# Antibody mutations at the surface of a PapB/FocB family regulator

The target was a PapB/FocB family fimbrial expression transcriptional regulator from Edwardsiella.

Target sequence: MNENRLSDRKHIDRFLYPGKVPIEHFEMLVELSGIRSKRVIMALERYLVGGEKRKTLCETNAVSLSYFSVKLKQLHNCSVLVMKLCPYYDFSLAKNKNDK

Starting antibody Fv, with each chain numbered sequentially: VH: QVQLVQSGAEVKKPGSSVKVSCKASGGTFLNYVFSWVRQAPGQGLEWMGRIMPVLGTANYAQKFQGRVTITADESTSTAYMELSSLRSEDTAVYYCASDPVIRTPGYYGLDIWGQGTMVTVSS VL: DIQMTQSPSSLSASVGDRVTITCRASQGVQRGLAWYQQKPGKAPKLLIYDASSLQTGVPSRFSGSGSGTDFTFTISSLQPEDIATYYCQQVLYAIRTFGGGTKVEIK

Here is the predicted structure of the unmutated complex.
Amino acid sequence: MNENRLSDRKHIDRFLYPGKVPIEHFEMLVELSGIRSKRVIMALERYLVGGEKRKTLCETNAVSLSYFSVKLKQLHNCSVLVMKLCPYYDFSLAKNKNDK
Amino acid sequence: QVQLVQSGAEVKKPGSSVKVSCKASGGTFLNYVFSWVRQAPGQGLEWMGRIMPVLGTANYAQKFQGRVTITADESTSTAYMELSSLRSEDTAVYYCASDPVIRTPGYYGLDIWGQGTMVTVSS
Amino acid sequence: DIQMTQSPSSLSASVGDRVTITCRASQGVQRGLAWYQQKPGKAPKLLIYDASSLQTGVPSRFSGSGSGTDFTFTISSLQPEDIATYYCQQVLYAIRTFGGGTKVEIK
Repeated sequence: MNENRLSDRKHIDRFLYPGKVPIEHFEMLVELSGIRSKRVIMALERYLVGGEKRKTLCETNAVSLSYFSVKLKQLHNCSVLVMKLCPYYDFSLAKNKNDK
Repeated sequence: QVQLVQSGAEVKKPGSSVKVSCKASGGTFLNYVFSWVRQAPGQGLEWMGRIMPVLGTANYAQKFQGRVTITADESTSTAYMELSSLRSEDTAVYYCASDPVIRTPGYYGLDIWGQGTMVTVSS
Repeated sequence: DIQMTQSPSSLSASVGDRVTITCRASQGVQRGLAWYQQKPGKAPKLLIYDASSLQTGVPSRFSGSGSGTDFTFTISSLQPEDIATYYCQQVLYAIRTFGGGTKVEIK
């Protein structure tokens, strides 16, 4: 991966990308985050899994844009923390270099 | 390679409940999502719901919300589907099917299926 | 729940014919679409996932294409063993949805 191109703009956008989050990944993050509101979970799913526009999905699910943004940030923070935890669970780097 | 074996055929009266089991073997149970799909005689496939055992969470199709309960027991590697308030139109073959929790690359479908369980609802 | 409209509901074709089945989602599902074959008395068999990827062991005469809302399944040269009912299914979201099915018969 080209480090210089990542440091330009993508560091500002280092969070969950709309439409790029598999549903099971999303569901695990929701569980970790403690978010319980069905309406905001549905809105977040349509955004992160489905890639729908933020304004449209908030109107459809009766969720304010500000509340949606707070909960999206909450999921992002969980995702960042999970990424920081990964080295403690990554046994493949120690054992599987011959397999890869 | 995961294999799914379902409980045997059942005959039920209207108003009762049925609970069908789906035992998984040959894989790590928590690495899979289990769906329940039914098919009435001469009809198409109808997706009922699923469970992700690692989270213990289930999701149901709107049509079955309130009548279906899907559960999983990690200790026996078994998923269950219970359908209540049975009617004659619930007569169908009920399948369990699975796909991995981690679906990469791409969006997998249901690649492992049980043999099906015939449930007959008659008065 | 996302509605999947599959057409035609049935068709008859000769051995060697190209067979095309379509599936339309009520909302965009990206590439989250699978195709299944089901023979009488048997469980469905996954043929295609991720809209166009062949499952292991599936003959190359089967193919899929499309993304978003419109999807196509093709049998390039129909064989006698391909008599079955075919189903699409959207698999993007937690609540999955089957199309109504297409029964394929030999003339």

All structures and outcomes here came from a prediction model, and real binding may differ.

## Heavy-chain R50 and the surrounding loops

In round 1, heavy-chain R50Q/R103Y was predicted to impair binding severely. In the starting design, R50 in CDR-H2 formed salt bridges with target E24 and E27, and R103 in CDR-H3 paired with E24. The variant could not be placed reliably on the target, plausibly because neutral side chains no longer complemented these acidic residues. The starting design remained the current lead.

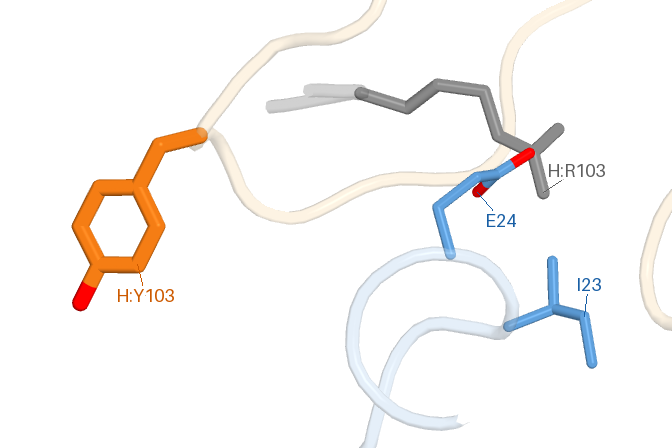
Heavy-chain R103Y overlaid on the starting pose near target I23 and E24, with the old side chain in gray, the new one in orange and target residues in blue. Here and below, any dashes link polar atoms that lie close in one sampled model; only those that persist from model to model count as bonds in the text.

Round 2 introduced heavy-chain R50P/light-chain Y93I, and computed binding fell sharply. Y93 in CDR-L3 had lain against target E45, R46, V49 and G50, a broad surface for the smaller isoleucine to cover. Proline removed the charge of R50 and may also have strained the backbone. With the variant's position uncertain, neither mutation could be singled out, and both were dropped.

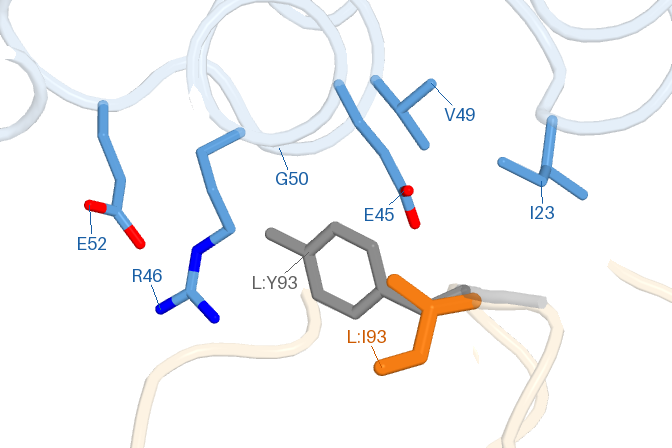
Light-chain Y93I overlaid on the starting pose, with target I23, E45, R46, V49, G50 and E52.

Heavy-chain M52L/light-chain V29D, in round 3, was predicted to improve binding. L52 in CDR-H2 rested against target E24 and E27 as methionine had, while D29 in CDR-L1 grazed target G50, where valine had made no lasting contact. Heavy-chain V33 also settled against target E24. However, heavy-chain R50 and R103 lost their salt bridges to E24, and light-chain Q30 lost its hydrogen bond to the target V49 backbone. The less flexible leucine may have helped, but the contacts did not clearly explain the gain. This variant became the current lead.

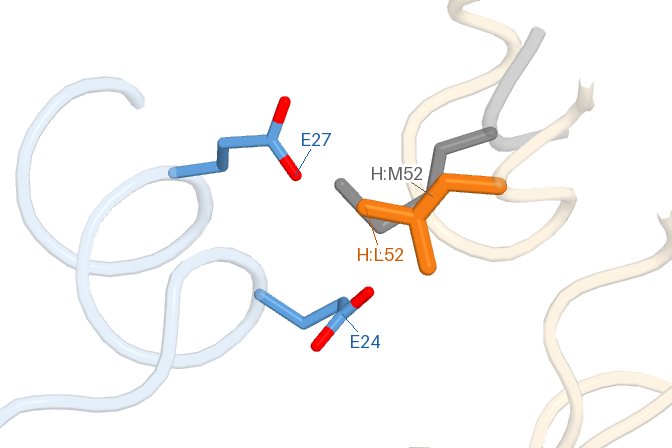
Heavy-chain M52L beside target E24 and E27.

With heavy-chain Y107E/light-chain L92N in round 4, computed binding went down. Y107 in CDR-H3 had formed a hydrogen bond with the backbone of target G19, which glutamate did not maintain. At position 92 in CDR-L3, asparagine exchanged leucine's nonpolar contact with target V49 for a hydrogen bond to its backbone. That may have been a poor trade, since a polar group must shed water to bond. An unfavorable approach of heavy-chain D99 to target E24 also disappeared, but the variant was still set aside.

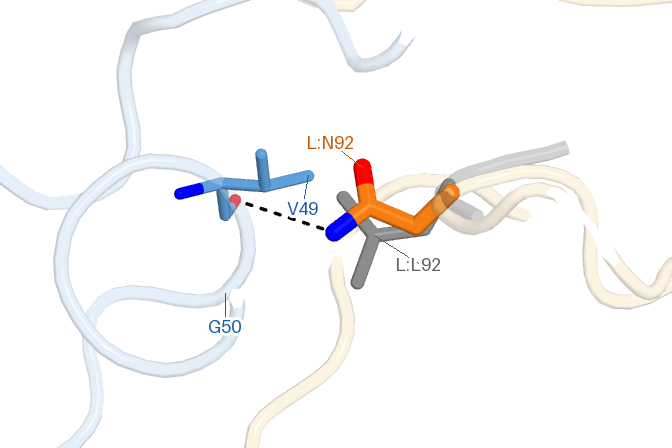
Light-chain L92N beside target V49 and G50.

Round 5 tested heavy-chain R50F alone, and it was predicted to impair binding greatly. In the current lead, R50 had retained its salt bridge to target E27. Phenylalanine offered bulk without charge, and no dependable bound arrangement emerged. This single mutation isolated the importance of position 50 and suggested that its charge helped anchor the antibody. Arginine was kept.

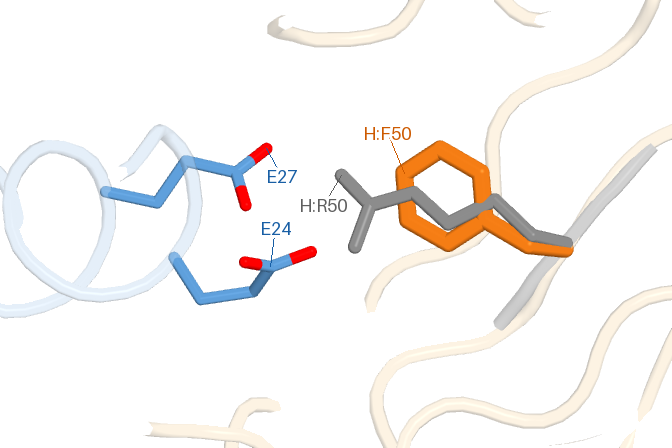
Heavy-chain R50F overlaid on the current lead's pose, with target E24 and E27.

Computed binding dropped steeply in round 6 with heavy-chain Y107D/light-chain Y93I. The mutations replaced the tyrosine bonded to the target G19 backbone and the tyrosine covering target E45, V49 and G50. Again the model could not settle on a complex, and the pair was discarded. Y93I had now appeared with different partners and similar results, which pointed toward a need for the aromatic ring without proving it.

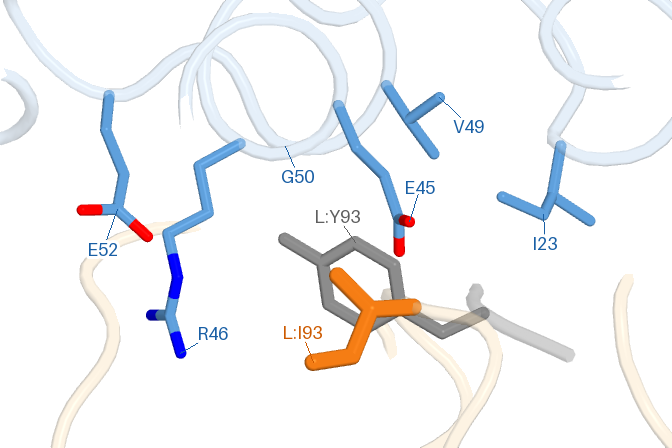
Light-chain Y93I with target I23, E45, R46, V49, G50 and E52.

Round 7 combined heavy-chain R50K/light-chain L92M and was predicted to impair binding. Lysine preserved the salt bridge to target E27, but methionine only brushed target I23, V49 and G50, whereas leucine had sat against V49. Heavy-chain L52 also lost contact with target E24. In return, light-chain R31 bonded to the target V49 backbone, and light-chain A94 touched target I23 and formed a backbone hydrogen bond to target E45. The current lead stood, although the milder loss than with R50F was consistent with positive charge mattering at position 50.

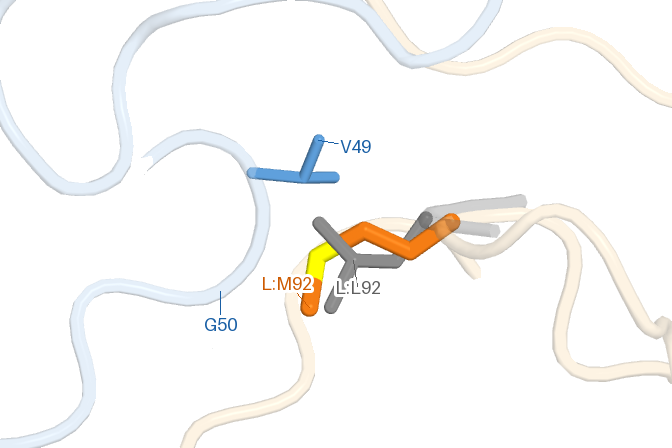
Light-chain L92M beside target V49 and G50.

In round 8, heavy-chain R50S/Y107N sent computed binding far down. Serine was too short and lacked the charge to replace the bridge from R50 to target E27, while asparagine replaced the tyrosine that reached target G19. The bound geometry became uncertain, as it had with every uncharged residue at position 50. That loss alone could have explained the result, so little could be inferred about Y107N. Neither mutation was carried forward.

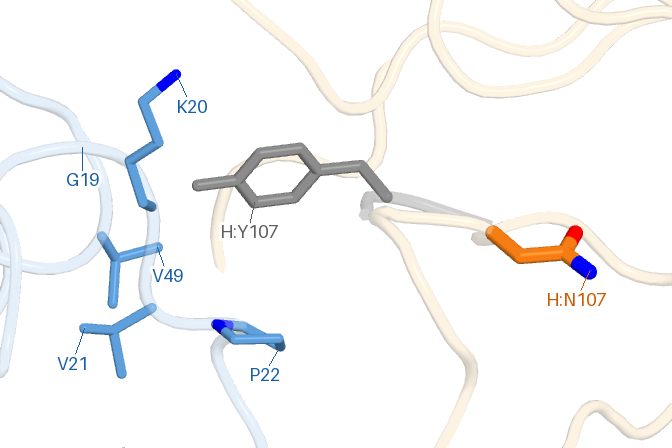
Heavy-chain Y107N overlaid on the current lead's pose, with target G19, K20, V21, P22 and V49.

## Light-chain L92 and the nonpolar contacts

Light-chain R31P/L92M was predicted to impair binding in round 9. Neither arginine nor proline at position 31 in CDR-L1 touched the target consistently, and M92 lay against target V49 much as leucine had. The contacts therefore offered little explanation. Proline may have altered the loop, or flexible methionine may have fitted less well, and the pair was not retained.

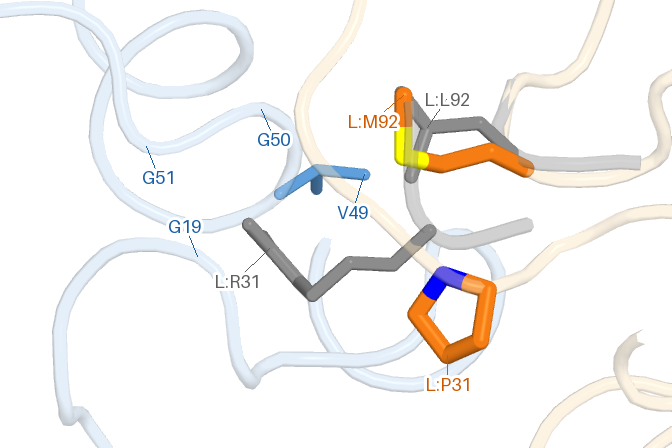
Light-chain R31P/L92M with target G19, V49, G50 and G51.

Round 10 brought heavy-chain L55M/light-chain L92V, and computed binding declined. L55 in CDR-H2 had spanned target E27, M28 and E31. Methionine kept M28 and E31 but lost E27, as did the nearby heavy-chain L52. The shorter V92 still met target V49, and heavy-chain R50 regained its bridge to target E24. Poorer packing around E27 may have outweighed that bridge, though valine could also have contributed. Both leucines stayed.

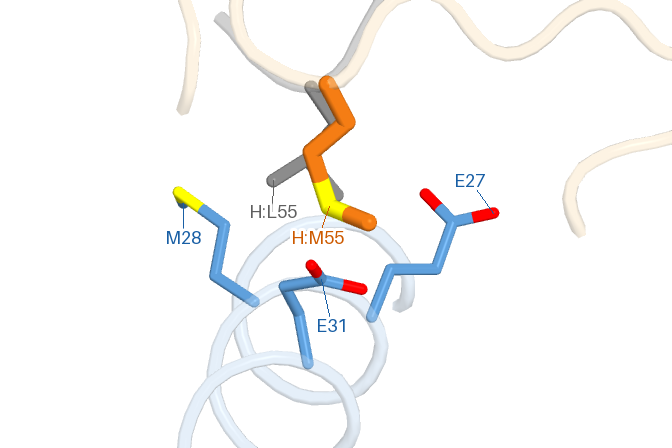
Heavy-chain L55M beside target E27, M28 and E31.

On its own, light-chain L92F was predicted to impair binding in round 11. The ring extended leucine's contact with target V49 to include G50, and heavy-chain Y107 came to rest against target P22. However, light-chain R31 now lay close to target K20, bringing positive charges together. The larger side chain may have shifted the fit unfavorably. L92 remained in the current lead, and the comparison showed that touching more of the target need not help.

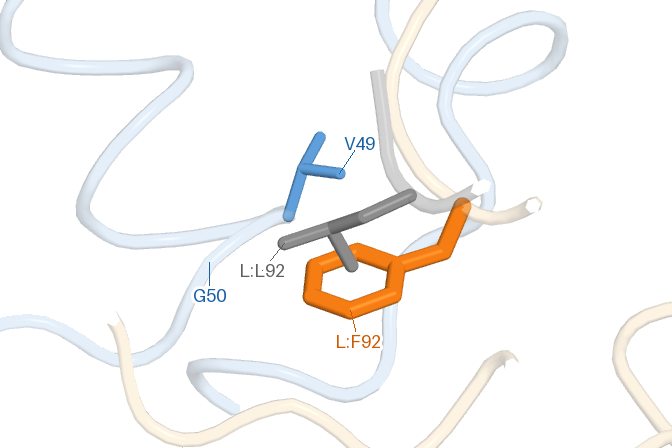
Light-chain L92F beside target V49 and G50.

## CDR-H3 and the light-chain loops

Round 12 made the single mutation heavy-chain D99K, and computed binding went up. D99 in CDR-H3 had held a negative charge close to target E24, whereas lysine formed a salt bridge with that glutamate. Replacing repulsion with attraction was the likely reason for the gain, and no second mutation clouded the comparison. The variant became the current lead.

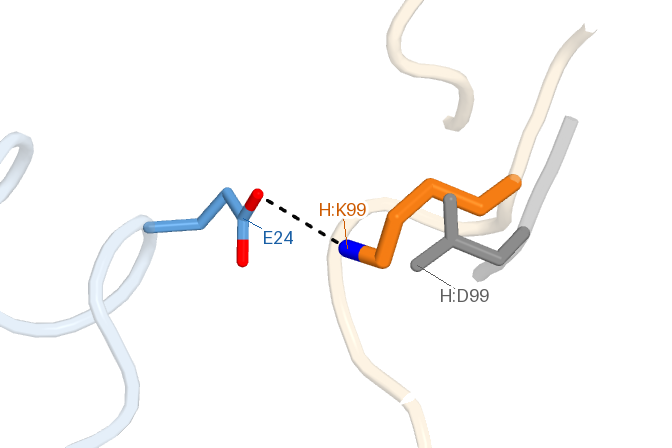
Heavy-chain D99K beside target E24.

Heavy-chain Y108R, in round 13, left computed binding about the same. Neither side chain at this CDR-H3 position engaged the target in a sustained way. Added positive charge apparently offered little without an acidic partner within reach, and the current lead kept its tyrosine.

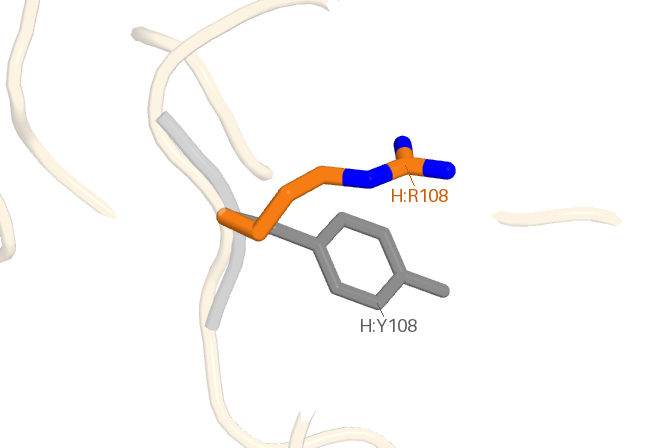
Heavy-chain Y108R, with no target residue close enough to be drawn.

In round 14, heavy-chain K99S/light-chain Y93D was predicted to impair binding substantially. Serine gave up the bridge to target E24 and made no stable contact in its place. Aspartate removed the ring covering target E45, V49 and G50 and put a negative charge near E45. Each change was chemically unfavorable, but their shares could not be separated. Both were rejected.

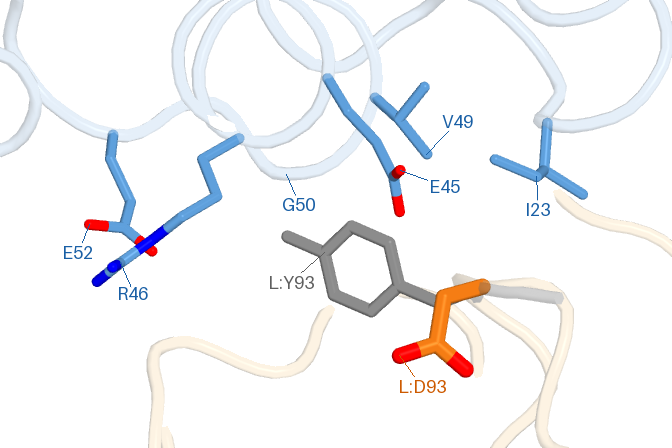
Light-chain Y93D with target I23, E45, R46, V49, G50 and E52.

Computed binding rose in round 15 with heavy-chain Y107N/light-chain Q30N. N107 lost the tyrosine's hydrogen bond to the target G19 backbone. Meanwhile N30 in CDR-L1 formed hydrogen bonds to the backbone of target G19 and V49, where Q30 had no persistent contact in the current lead. The shorter amide may have been better placed, taking over G19 from the heavy chain, although neither mutation was tested alone. The pair was adopted into the current lead, showing that the Y107 bond was dispensable in this setting.

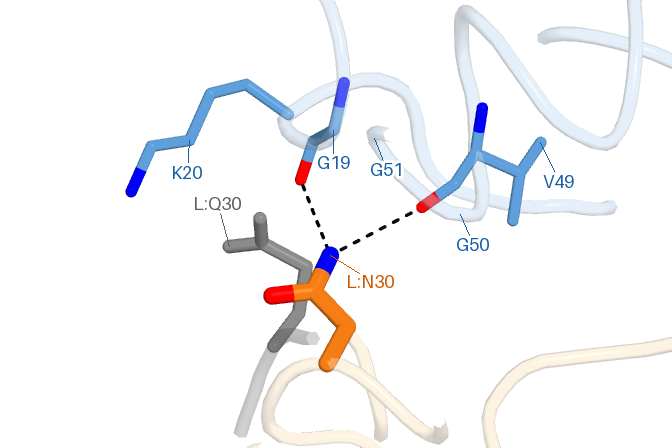
Light-chain Q30N with target G19, K20, V49, G50 and G51.

Round 16 introduced heavy-chain V101P/light-chain N30R, and computed binding went down markedly. Proline in CDR-H3 lost valine's contacts with target E24 and M28. The long arginine exchanged the bonds to target G19 and V49 for bonds to the backbone of target G50 and G51, and also leaned against G51. Heavy-chain L52 and I102 gained contact with target E24, and light-chain A94 with target I23. These additions apparently could not offset the disruption on both sides of the interface, and the current lead was unchanged.

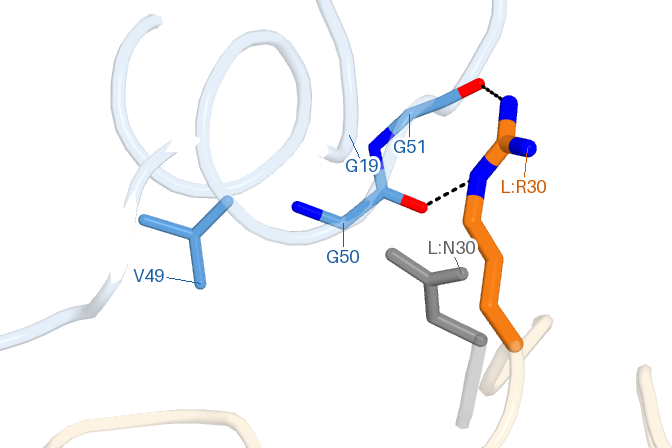
Light-chain N30R with target G19, V49, G50 and G51.

## The assembled interface

The best design came from round 15 and carried heavy-chain M52L/D99K/Y107N with light-chain V29D/Q30N. Its predicted binding was far better than that of the starting design, and its interface was modelled with confidence.

Final sequence: VH: QVQLVQSGAEVKKPGSSVKVSCKASGGTFLNYVFSWVRQAPGQGLEWMGRILPVLGTANYAQKFQGRVTITADESTSTAYMELSSLRSEDTAVYYCASKPVIRTPGNYGLDIWGQGTMVTVSS VL: DIQMTQSPSSLSASVGDRVTITCRASQGDNRGLAWYQQKPGKAPKLLIYDASSLQTGVPSRFSGSGSGTDFTFTISSLQPEDIATYYCQQVLYAIRTFGGGTKVEIK

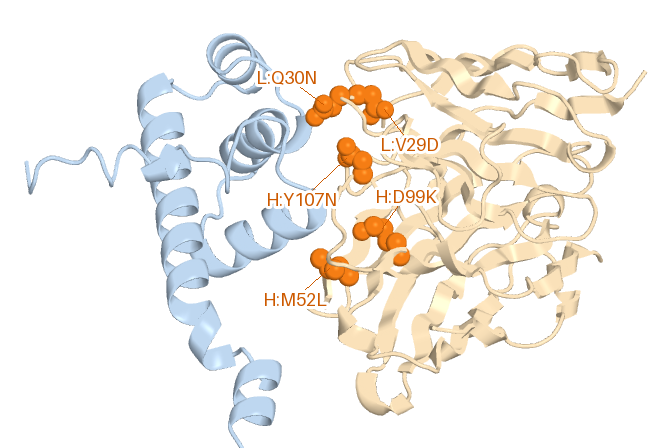
The whole final complex, with the target in pale blue, the antibody in pale orange and side chains that differ from the start as orange spheres.

## What the target wants from a binder

The predictions favored positive side chains facing the target's acidic helix, with heavy-chain R50 paired with target E27 and heavy-chain K99 with target E24. These positions had the clearest support from single mutations. Around them, aliphatic heavy-chain V33, L52, L55 and V101 together covered target E24, E27, M28 and E31.

On the light chain, the favored arrangement placed leucine at 92 against target V49 and tyrosine at 93 across target E45, R46, V49 and G50. A short amide at 30 bonded to the backbone of target G19 and V49. The evidence for Y93 and N30 came only from paired mutations.

The predictions argued against an uncharged residue at heavy-chain 50, an acidic side chain near target E24 or E45, and extra bulk at light-chain 92. Proline substitutions also fared poorly, though always alongside another mutation. Added charge was favored where it could reach a partner, and additional contacts did not reliably raise computed binding.